Engineer: How does this 80-residue minibinder sit on its target, an EVE domain-containing protein?

Target: MADWIYILNPHRDVLDQEPCDKEKILGLAQEDPEAEFWLSRRNRMVPGDRVWFFFTSPDAAIAAVGEVDEEPRVDPDDPDVSYLVPVTLLADATKALYRAPVGRDELGLGQVRSVQKVKPAALPVLLARAGL

Starting design: GSIEILPDLIKLISPKGEIVFIFVDKKKVSIAVRAPGSNFYTVRRFNAKLITEEDIRAVLARYGLAKFAKRTFESVLRRR

Computed backbone of the complex, before any changes:
Amino acid sequence: MADWIYILNPHRDVLDQEPCDKEKILGLAQEDPEAEFWLSRRNRMVPGDRVWFFFTSPDAAIAAVGEVDEEPRVDPDDPDVSYLVPVTLLADATKALYRAPVGRDELGLGQVRSVQKVKPAALPVLLARAGL
Amino acid sequence: GSIEILPDLIKLISPKGEIVFIFVDKKKVSIAVRAPGSNFYTVRRFNAKLITEEDIRAVLARYGLAKFAKRTFESVLRRR
Repeated sequence: MADWIYILNPHRDVLDQEPCDKEKILGLAQEDPEAEFWLSRRNRMVPGDRVWFFFTSPDAAIAAVGEVDEEPRVDPDDPDVSYLVPVTLLADATKALYRAPVGRDELGLGQVRSVQKVKPAALPVLLARAGL
Repeated sequence: GSIEILPDLIKLISPKGEIVFIFVDKKKVSIAVRAPGSNFYTVRRFNAKLITEEDIRAVLARYGLAKFAKRTFESVLRRR
């Protein structure tokens, strides 16, 4: 099992034809806890991995978390490079992170530009904040 | 807008460039949508035995793709 940081940029990413910010993600987690995101990724994530969503400015923090719940499939729009990684939000943990986001300094990160694994030192902070 | 019927999925592209993938198996129909520039798809799932043309039309209409609803549903029926 691995823990990943995935970047959501409300200026680029769209959920239900609106900017995908932390409020929108929390709303989805509360209203439709079985809803899935299919992340287009180069990394081979596996079922049981956790995905911690880092929202870019102004938040610059992790404020949501989900779990990979099925084996990824090849992304038909980018079959040589990417997988579609099905992720379901962890609603209670996402609510906790929304109330107390985990910032860049607490994660030991400089600039967050790509998908990456959570550093070992940051994982206890994330788990405690998310109530996991 | 465009539609492409492929062996293992249905691909639609909206006039605004949104990508819609429809995957069909015996139990479920998954409709995944990605906006231009977005890094992920949001997915809606339907029971394959209960899905109707109107379910498909409602989703596709949000993206200006309603004219493809009948062709999409006919393809879904052949696959489930």

Analyst: The structures and the changes in binding are all computed by a model, not measured. The binder's fifth strand pairs with the target's backbone at Glu36 and Trp38. From that strand, binder Phe40 reaches into a largely nonpolar patch around target Leu8, Cys20, Phe37 and Leu39, while the preceding loop hydrogen-bonds to target Tyr6, Asp13 and Ser40. The binder's sheet covers target Trp38 and Pro76, and its basic side chains meet target Asp16, Glu36, Glu70 and Asp77.

Engineer: What does K11R+S30E do to the binder?

Analyst: The pair is predicted to be harmless, with no gain, so the start remains the baseline. On strand two, Arg11 keeps lysine's salt bridge to target Asp77. On strand four, Glu30 still touches target Trp38 and adds a bridge to Arg73, but lies near the target's acidic Glu36 and Glu70. Binder Arg34 also loses its bridge, so gains and costs may cancel.

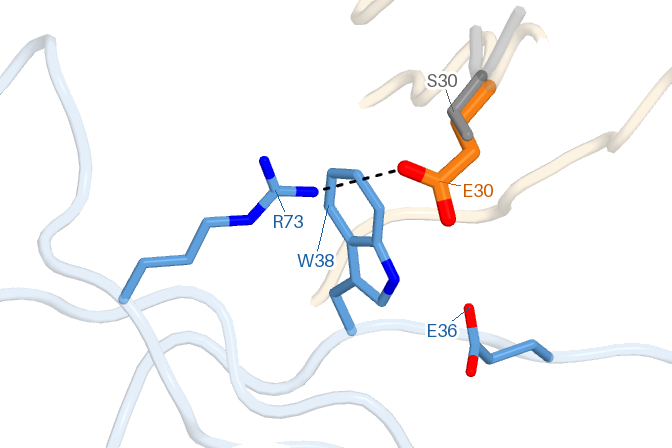
S30E, with the old side chain gray, the new one orange, and target Glu36, Trp38 and Arg73 blue. Here and below, any dashes link polar atoms that lie close in one sampled model; the discussion ignores those that don't recur across predictions.

Engineer: And F40R?

Analyst: It is predicted to be very harmful. Phe40 filled the nonpolar patch, and with arginine the binder cannot be placed reliably. Burying a charge there is probably too costly.

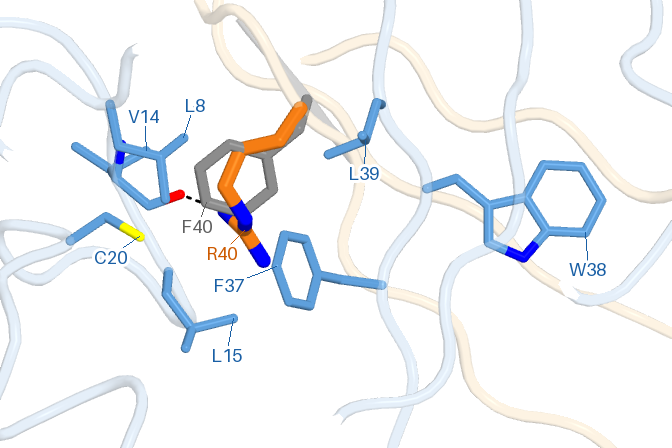
F40R among target Leu8, Cys20, Phe37 and Leu39.

Engineer: How about E18N+F40P?

Analyst: This candidate is predicted to be harmful, and its binding position is uncertain. Binder Glu18 only grazed target Gln17, so I suspect the proline, which removes a large side chain and suits strands poorly. The pair doesn't isolate that effect, though.

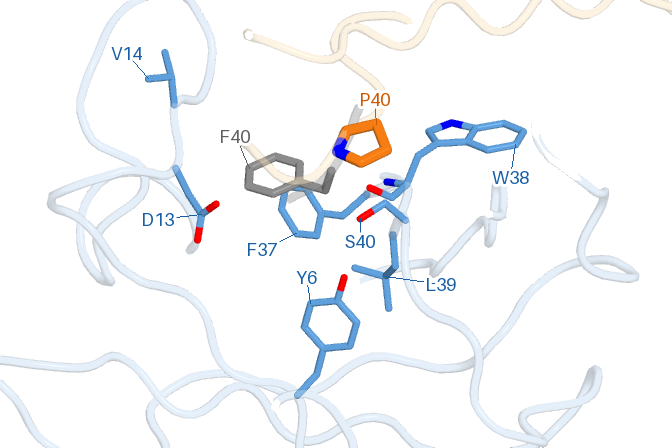
F40P beside target Phe37, Trp38, Leu39 and Ser40.

Engineer: What happens with L9V, on strand two?

Analyst: The prediction is that it is helpful, and it joins the baseline. Valine rests against target Pro76 as leucine did. Elsewhere, binder Asp25 gains a salt bridge to target Arg73, and binder Arg34 loses one to Asp77. The contacts offer no clear explanation, though valine's preference for strands may contribute.

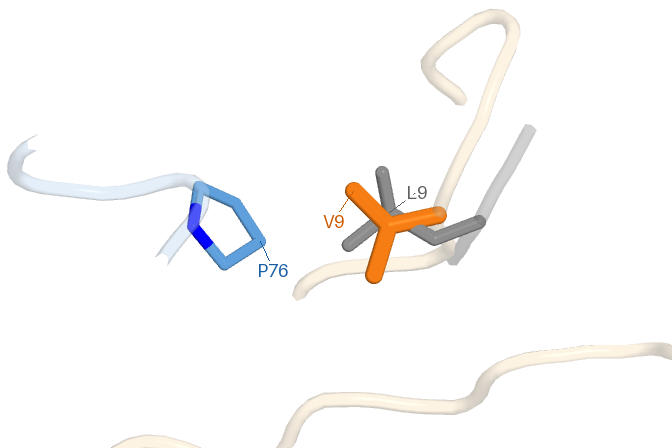
L9V next to target Pro76.

Engineer: And I19L, on strand three?

Analyst: That is predicted to be harmless, and the baseline stays. Leucine makes fuller contact with target Asp77, whose salt bridge passes from binder Lys11 to Arg34, apparently an even trade.

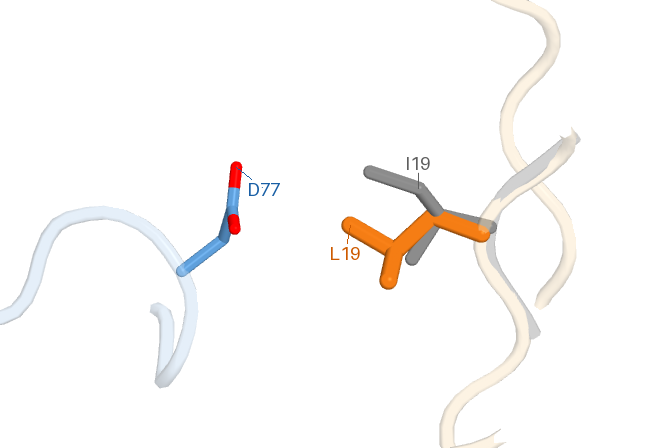
I19L next to target Asp77.

Engineer: What about F23Y, on the same strand?

Analyst: It comes out as harmful in the prediction. Phe23 lies against target Trp38, Arg73, Pro76 and Leu84. Tyrosine keeps only the first two, and binder Asp25 loses its bridge. The added hydroxyl may fit poorly here and displace the ring.

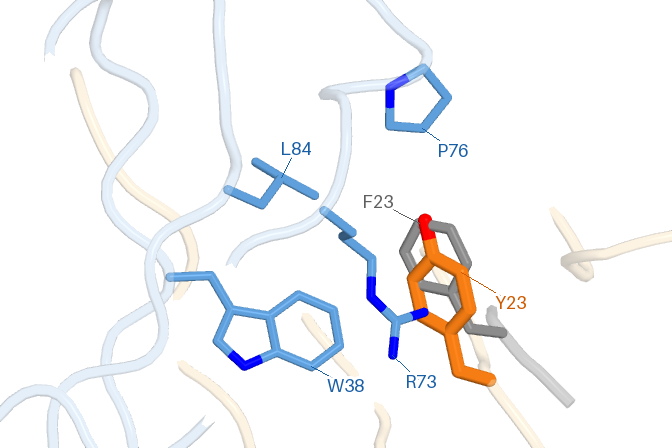
F23Y with target Trp38, Arg73, Pro76 and Leu84.

Engineer: How does D25G fare, in the following loop?

Analyst: This substitution is also predicted to be harmful. Glycine gives up the bridge to target Arg73, and nearby binder Lys28 loses its own to target Glu70. Either the lost pairings or a looser loop could be responsible.

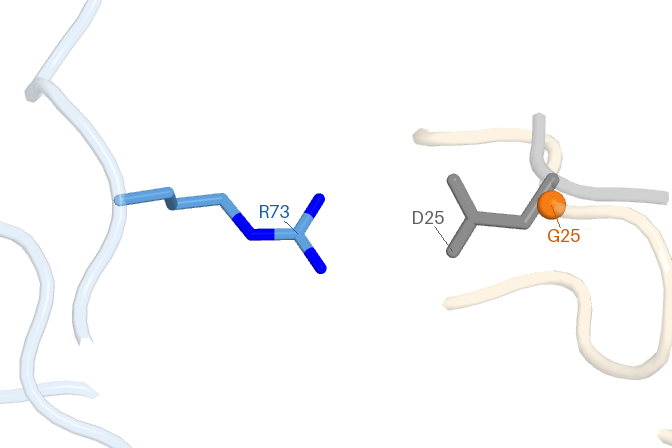
D25G near target Arg73.

Engineer: What comes of N39S+R45K?

Analyst: Together they are predicted to be helpful, and both carry forward. In the loop before strand five, Ser39 keeps the backbone hydrogen bonds with target Tyr6 and Asp13 and adds side-chain bonds to both. Lys45 preserves arginine's bridges to target Glu36 and Glu70. A few contacts go, including binder Ser38's hydrogen bond to Asp13. The compact serine may suit this polar spot, but neither substitution can be credited alone.

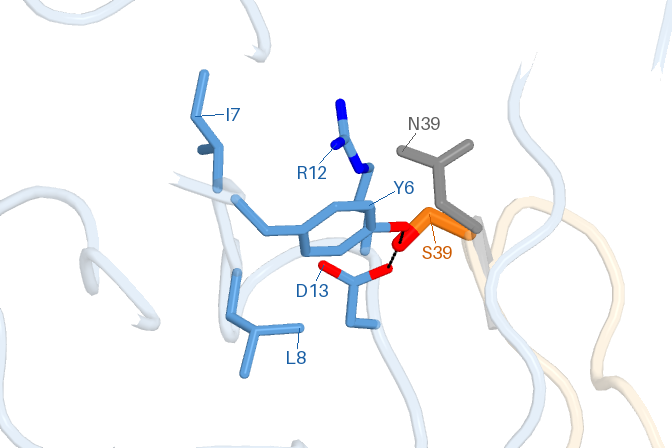
N39S with target Tyr6, Ile7, Leu8, Arg12 and Asp13.

Engineer: And E18I, on strand three?

Analyst: It is predicted to be harmless but no improvement, so it isn't kept. Glutamate only brushed target Gln17, and isoleucine finds no lasting contact, suggesting a peripheral position.

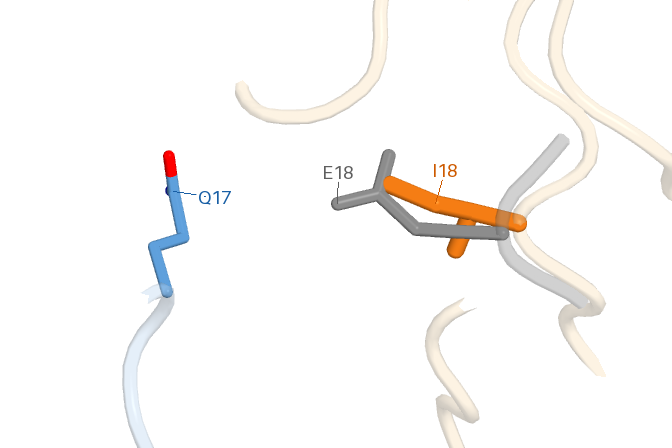
E18I near target Gln17.

Engineer: What about F21Y+G37D?

Analyst: The model rates the pair harmless, leaving the baseline unchanged. On strand three, Tyr21 retains the ring's contacts with target Pro76 and Asp77 and adds a hydrogen bond to Asp77. Loop residue Asp37, like glycine, hardly reaches target Arg12. The new bond may merely replace one with water.

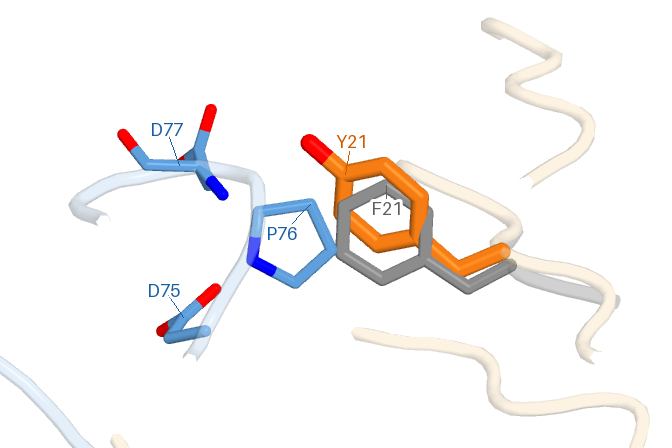
F21Y beside target Asp75, Pro76 and Asp77.

Engineer: What does F40I do?

Analyst: It is predicted to be very helpful, and this candidate becomes the baseline. Isoleucine keeps all of phenylalanine's neighbors and adds target Leu15. Binder Thr42 also comes against target Asp16 and hydrogen-bonds to its backbone. A branched, strand-favoring side chain plausibly fits the patch better and lets the strand settle.

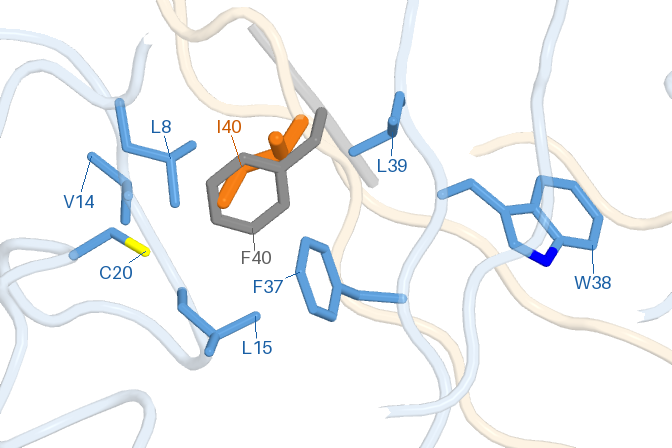
F40I among target Leu8, Val14, Leu15, Cys20, Phe37 and Leu39.

Engineer: And D25G+I40P?

Analyst: That combination is predicted to be very harmful, with no dependable bound arrangement. It removes both the acid that paired with target Arg73 and the isoleucine in the nonpolar patch. Glycine was already unfavorable alone, and proline probably adds to the damage by distorting the strand.

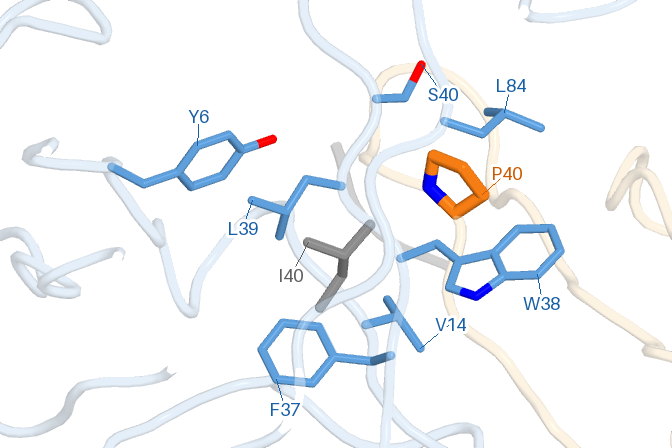
I40P laid onto the earlier design's pose, near target Phe37, Trp38 and Leu39.

Engineer: How does S38Y fare, in the loop before that strand?

Analyst: It is strongly harmful, by prediction. Binder Ser38 touches target Asp13 and hydrogen-bonds to the backbone of Val14. Tyrosine spreads over target Arg12 through Val14 and gains a backbone bond with Ser40, but loses the Val14 bond. Binder Ser39's side-chain bond to target Tyr6 goes too, as does binder Asp25's bridge. The bulk seems to disturb a closely fitted loop, despite the added contacts.

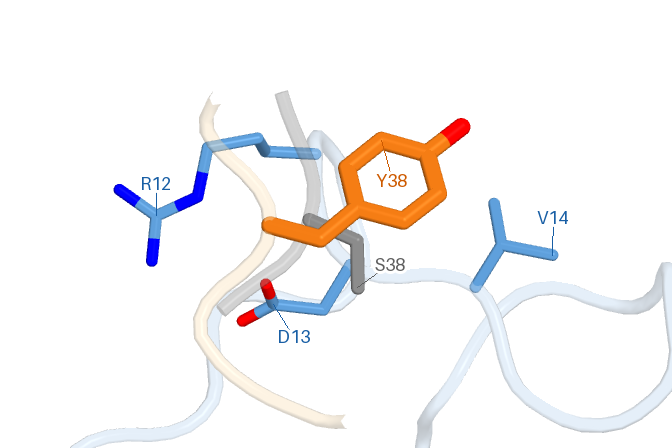
S38Y beside target Arg12, Asp13 and Val14.

Engineer: What about V43I, on strand five?

Analyst: It is expected to be harmless, and valine stays. Both side chains lie against target Phe37 and Trp38, so the extra carbon appears to add little.

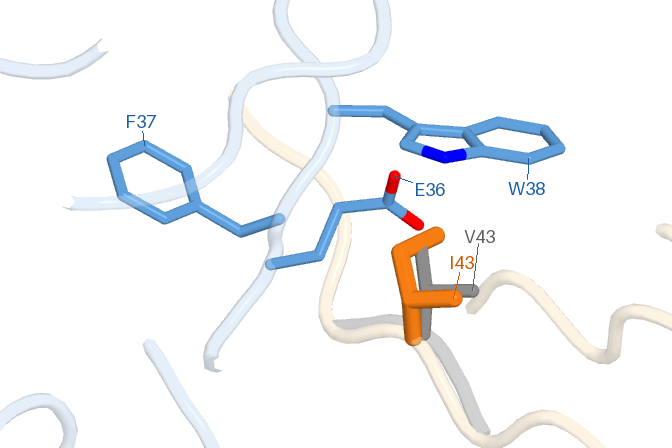
V43I with target Glu36, Phe37 and Trp38.

Engineer: And D25L?

Analyst: This one is predicted to be harmless, and it isn't adopted. Leucine gives up the salt bridge and only skims target Arg73. The bridge therefore looks dispensable, which makes loop flexibility the likelier problem with glycine.

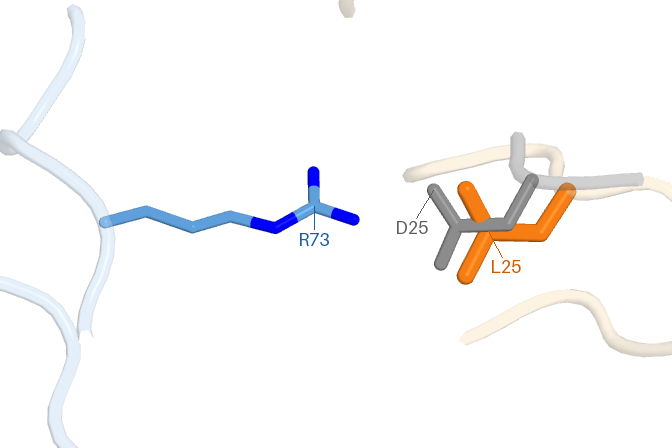
D25L near target Arg73.

Engineer: What happens with A32G+G37N?

Analyst: The pair is predicted to be helpful, and both enter the baseline. On strand four, Gly32 loses most of alanine's contact with target Trp38. In the loop, Asn37 lightly touches target Asp13 as well as Arg12, while binder Ile40 loses contact with Asp13. These contacts don't explain the gain, and either substitution could be behind it.

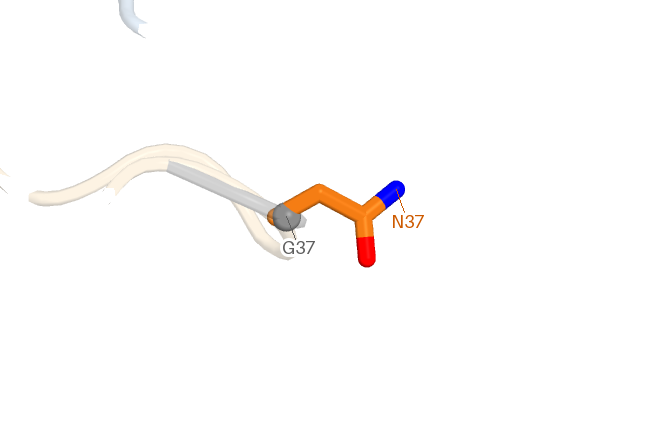
G37N, with no target residue close enough to draw.

Engineer: And S38D?

Analyst: It is predicted to be very harmful, so serine stays. Aspartate keeps the bond to target Val14's backbone, but puts a negative charge beside target Asp13. Binder Ser39 loses hydrogen bonds to target Tyr6 and Asp13, and binder Asp25 loses its bridge. Repulsion probably upsets the same network that tyrosine's bulk disturbed.

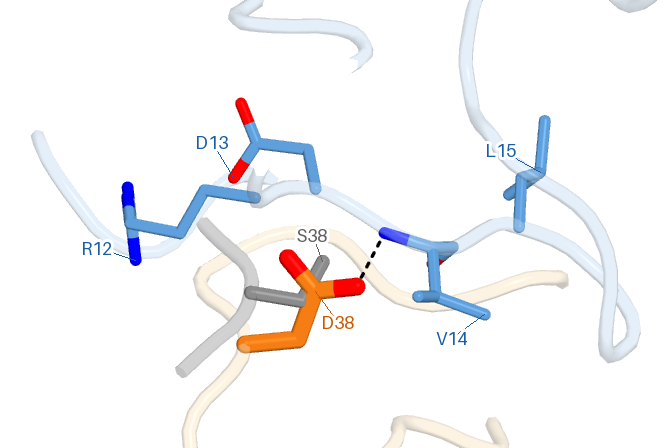
S38D beside target Arg12, Asp13, Val14 and Leu15.

Engineer: Which design is best overall?

Analyst: The one carrying L9V+A32G+G37N+N39S+F40I+R45K. It is predicted to bind far better than the start, and its interface is modelled with confidence.

Final design: GSIEILPDVIKLISPKGEIVFIFVDKKKVSIGVRAPNSSIYTVRKFNAKLITEEDIRAVLARYGLAKFAKRTFESVLRRR

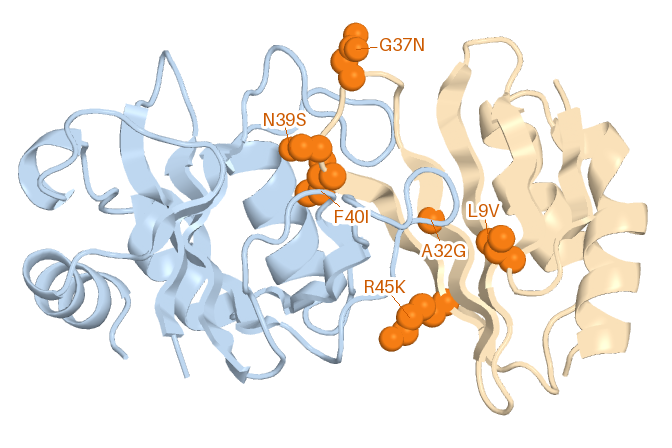
The final complex, with the target pale blue, the binder pale orange, and side chains that differ from the start as orange spheres.

Engineer: So what does this target want from a binder?

Analyst: The predictions favor a strand paired with the target's backbone at Trp38, anchored by a nonpolar side chain at binder position 40. Isoleucine suits the patch of target Leu8, Cys20, Phe37 and Leu39 much better than phenylalanine does. Just before it, they favor small, neutral hydrogen-bonding residues: serine at 38 and at 39, although the latter's benefit appears only together with Lys45.

On the binder's sheet, Val9, Phe23, Val43 and an aromatic ring at 21 cover the surface around target Trp38 and Pro76. Around the edges, binder Lys11, Lys28, Lys45, Arg44 and Arg62 complement the target's acidic residues, though an additional polar contact doesn't guarantee a gain.

The predictions argue against arginine and probably proline at binder position 40, bulk or negative charge at 38, a ring hydroxyl at 23, and glycine at 25.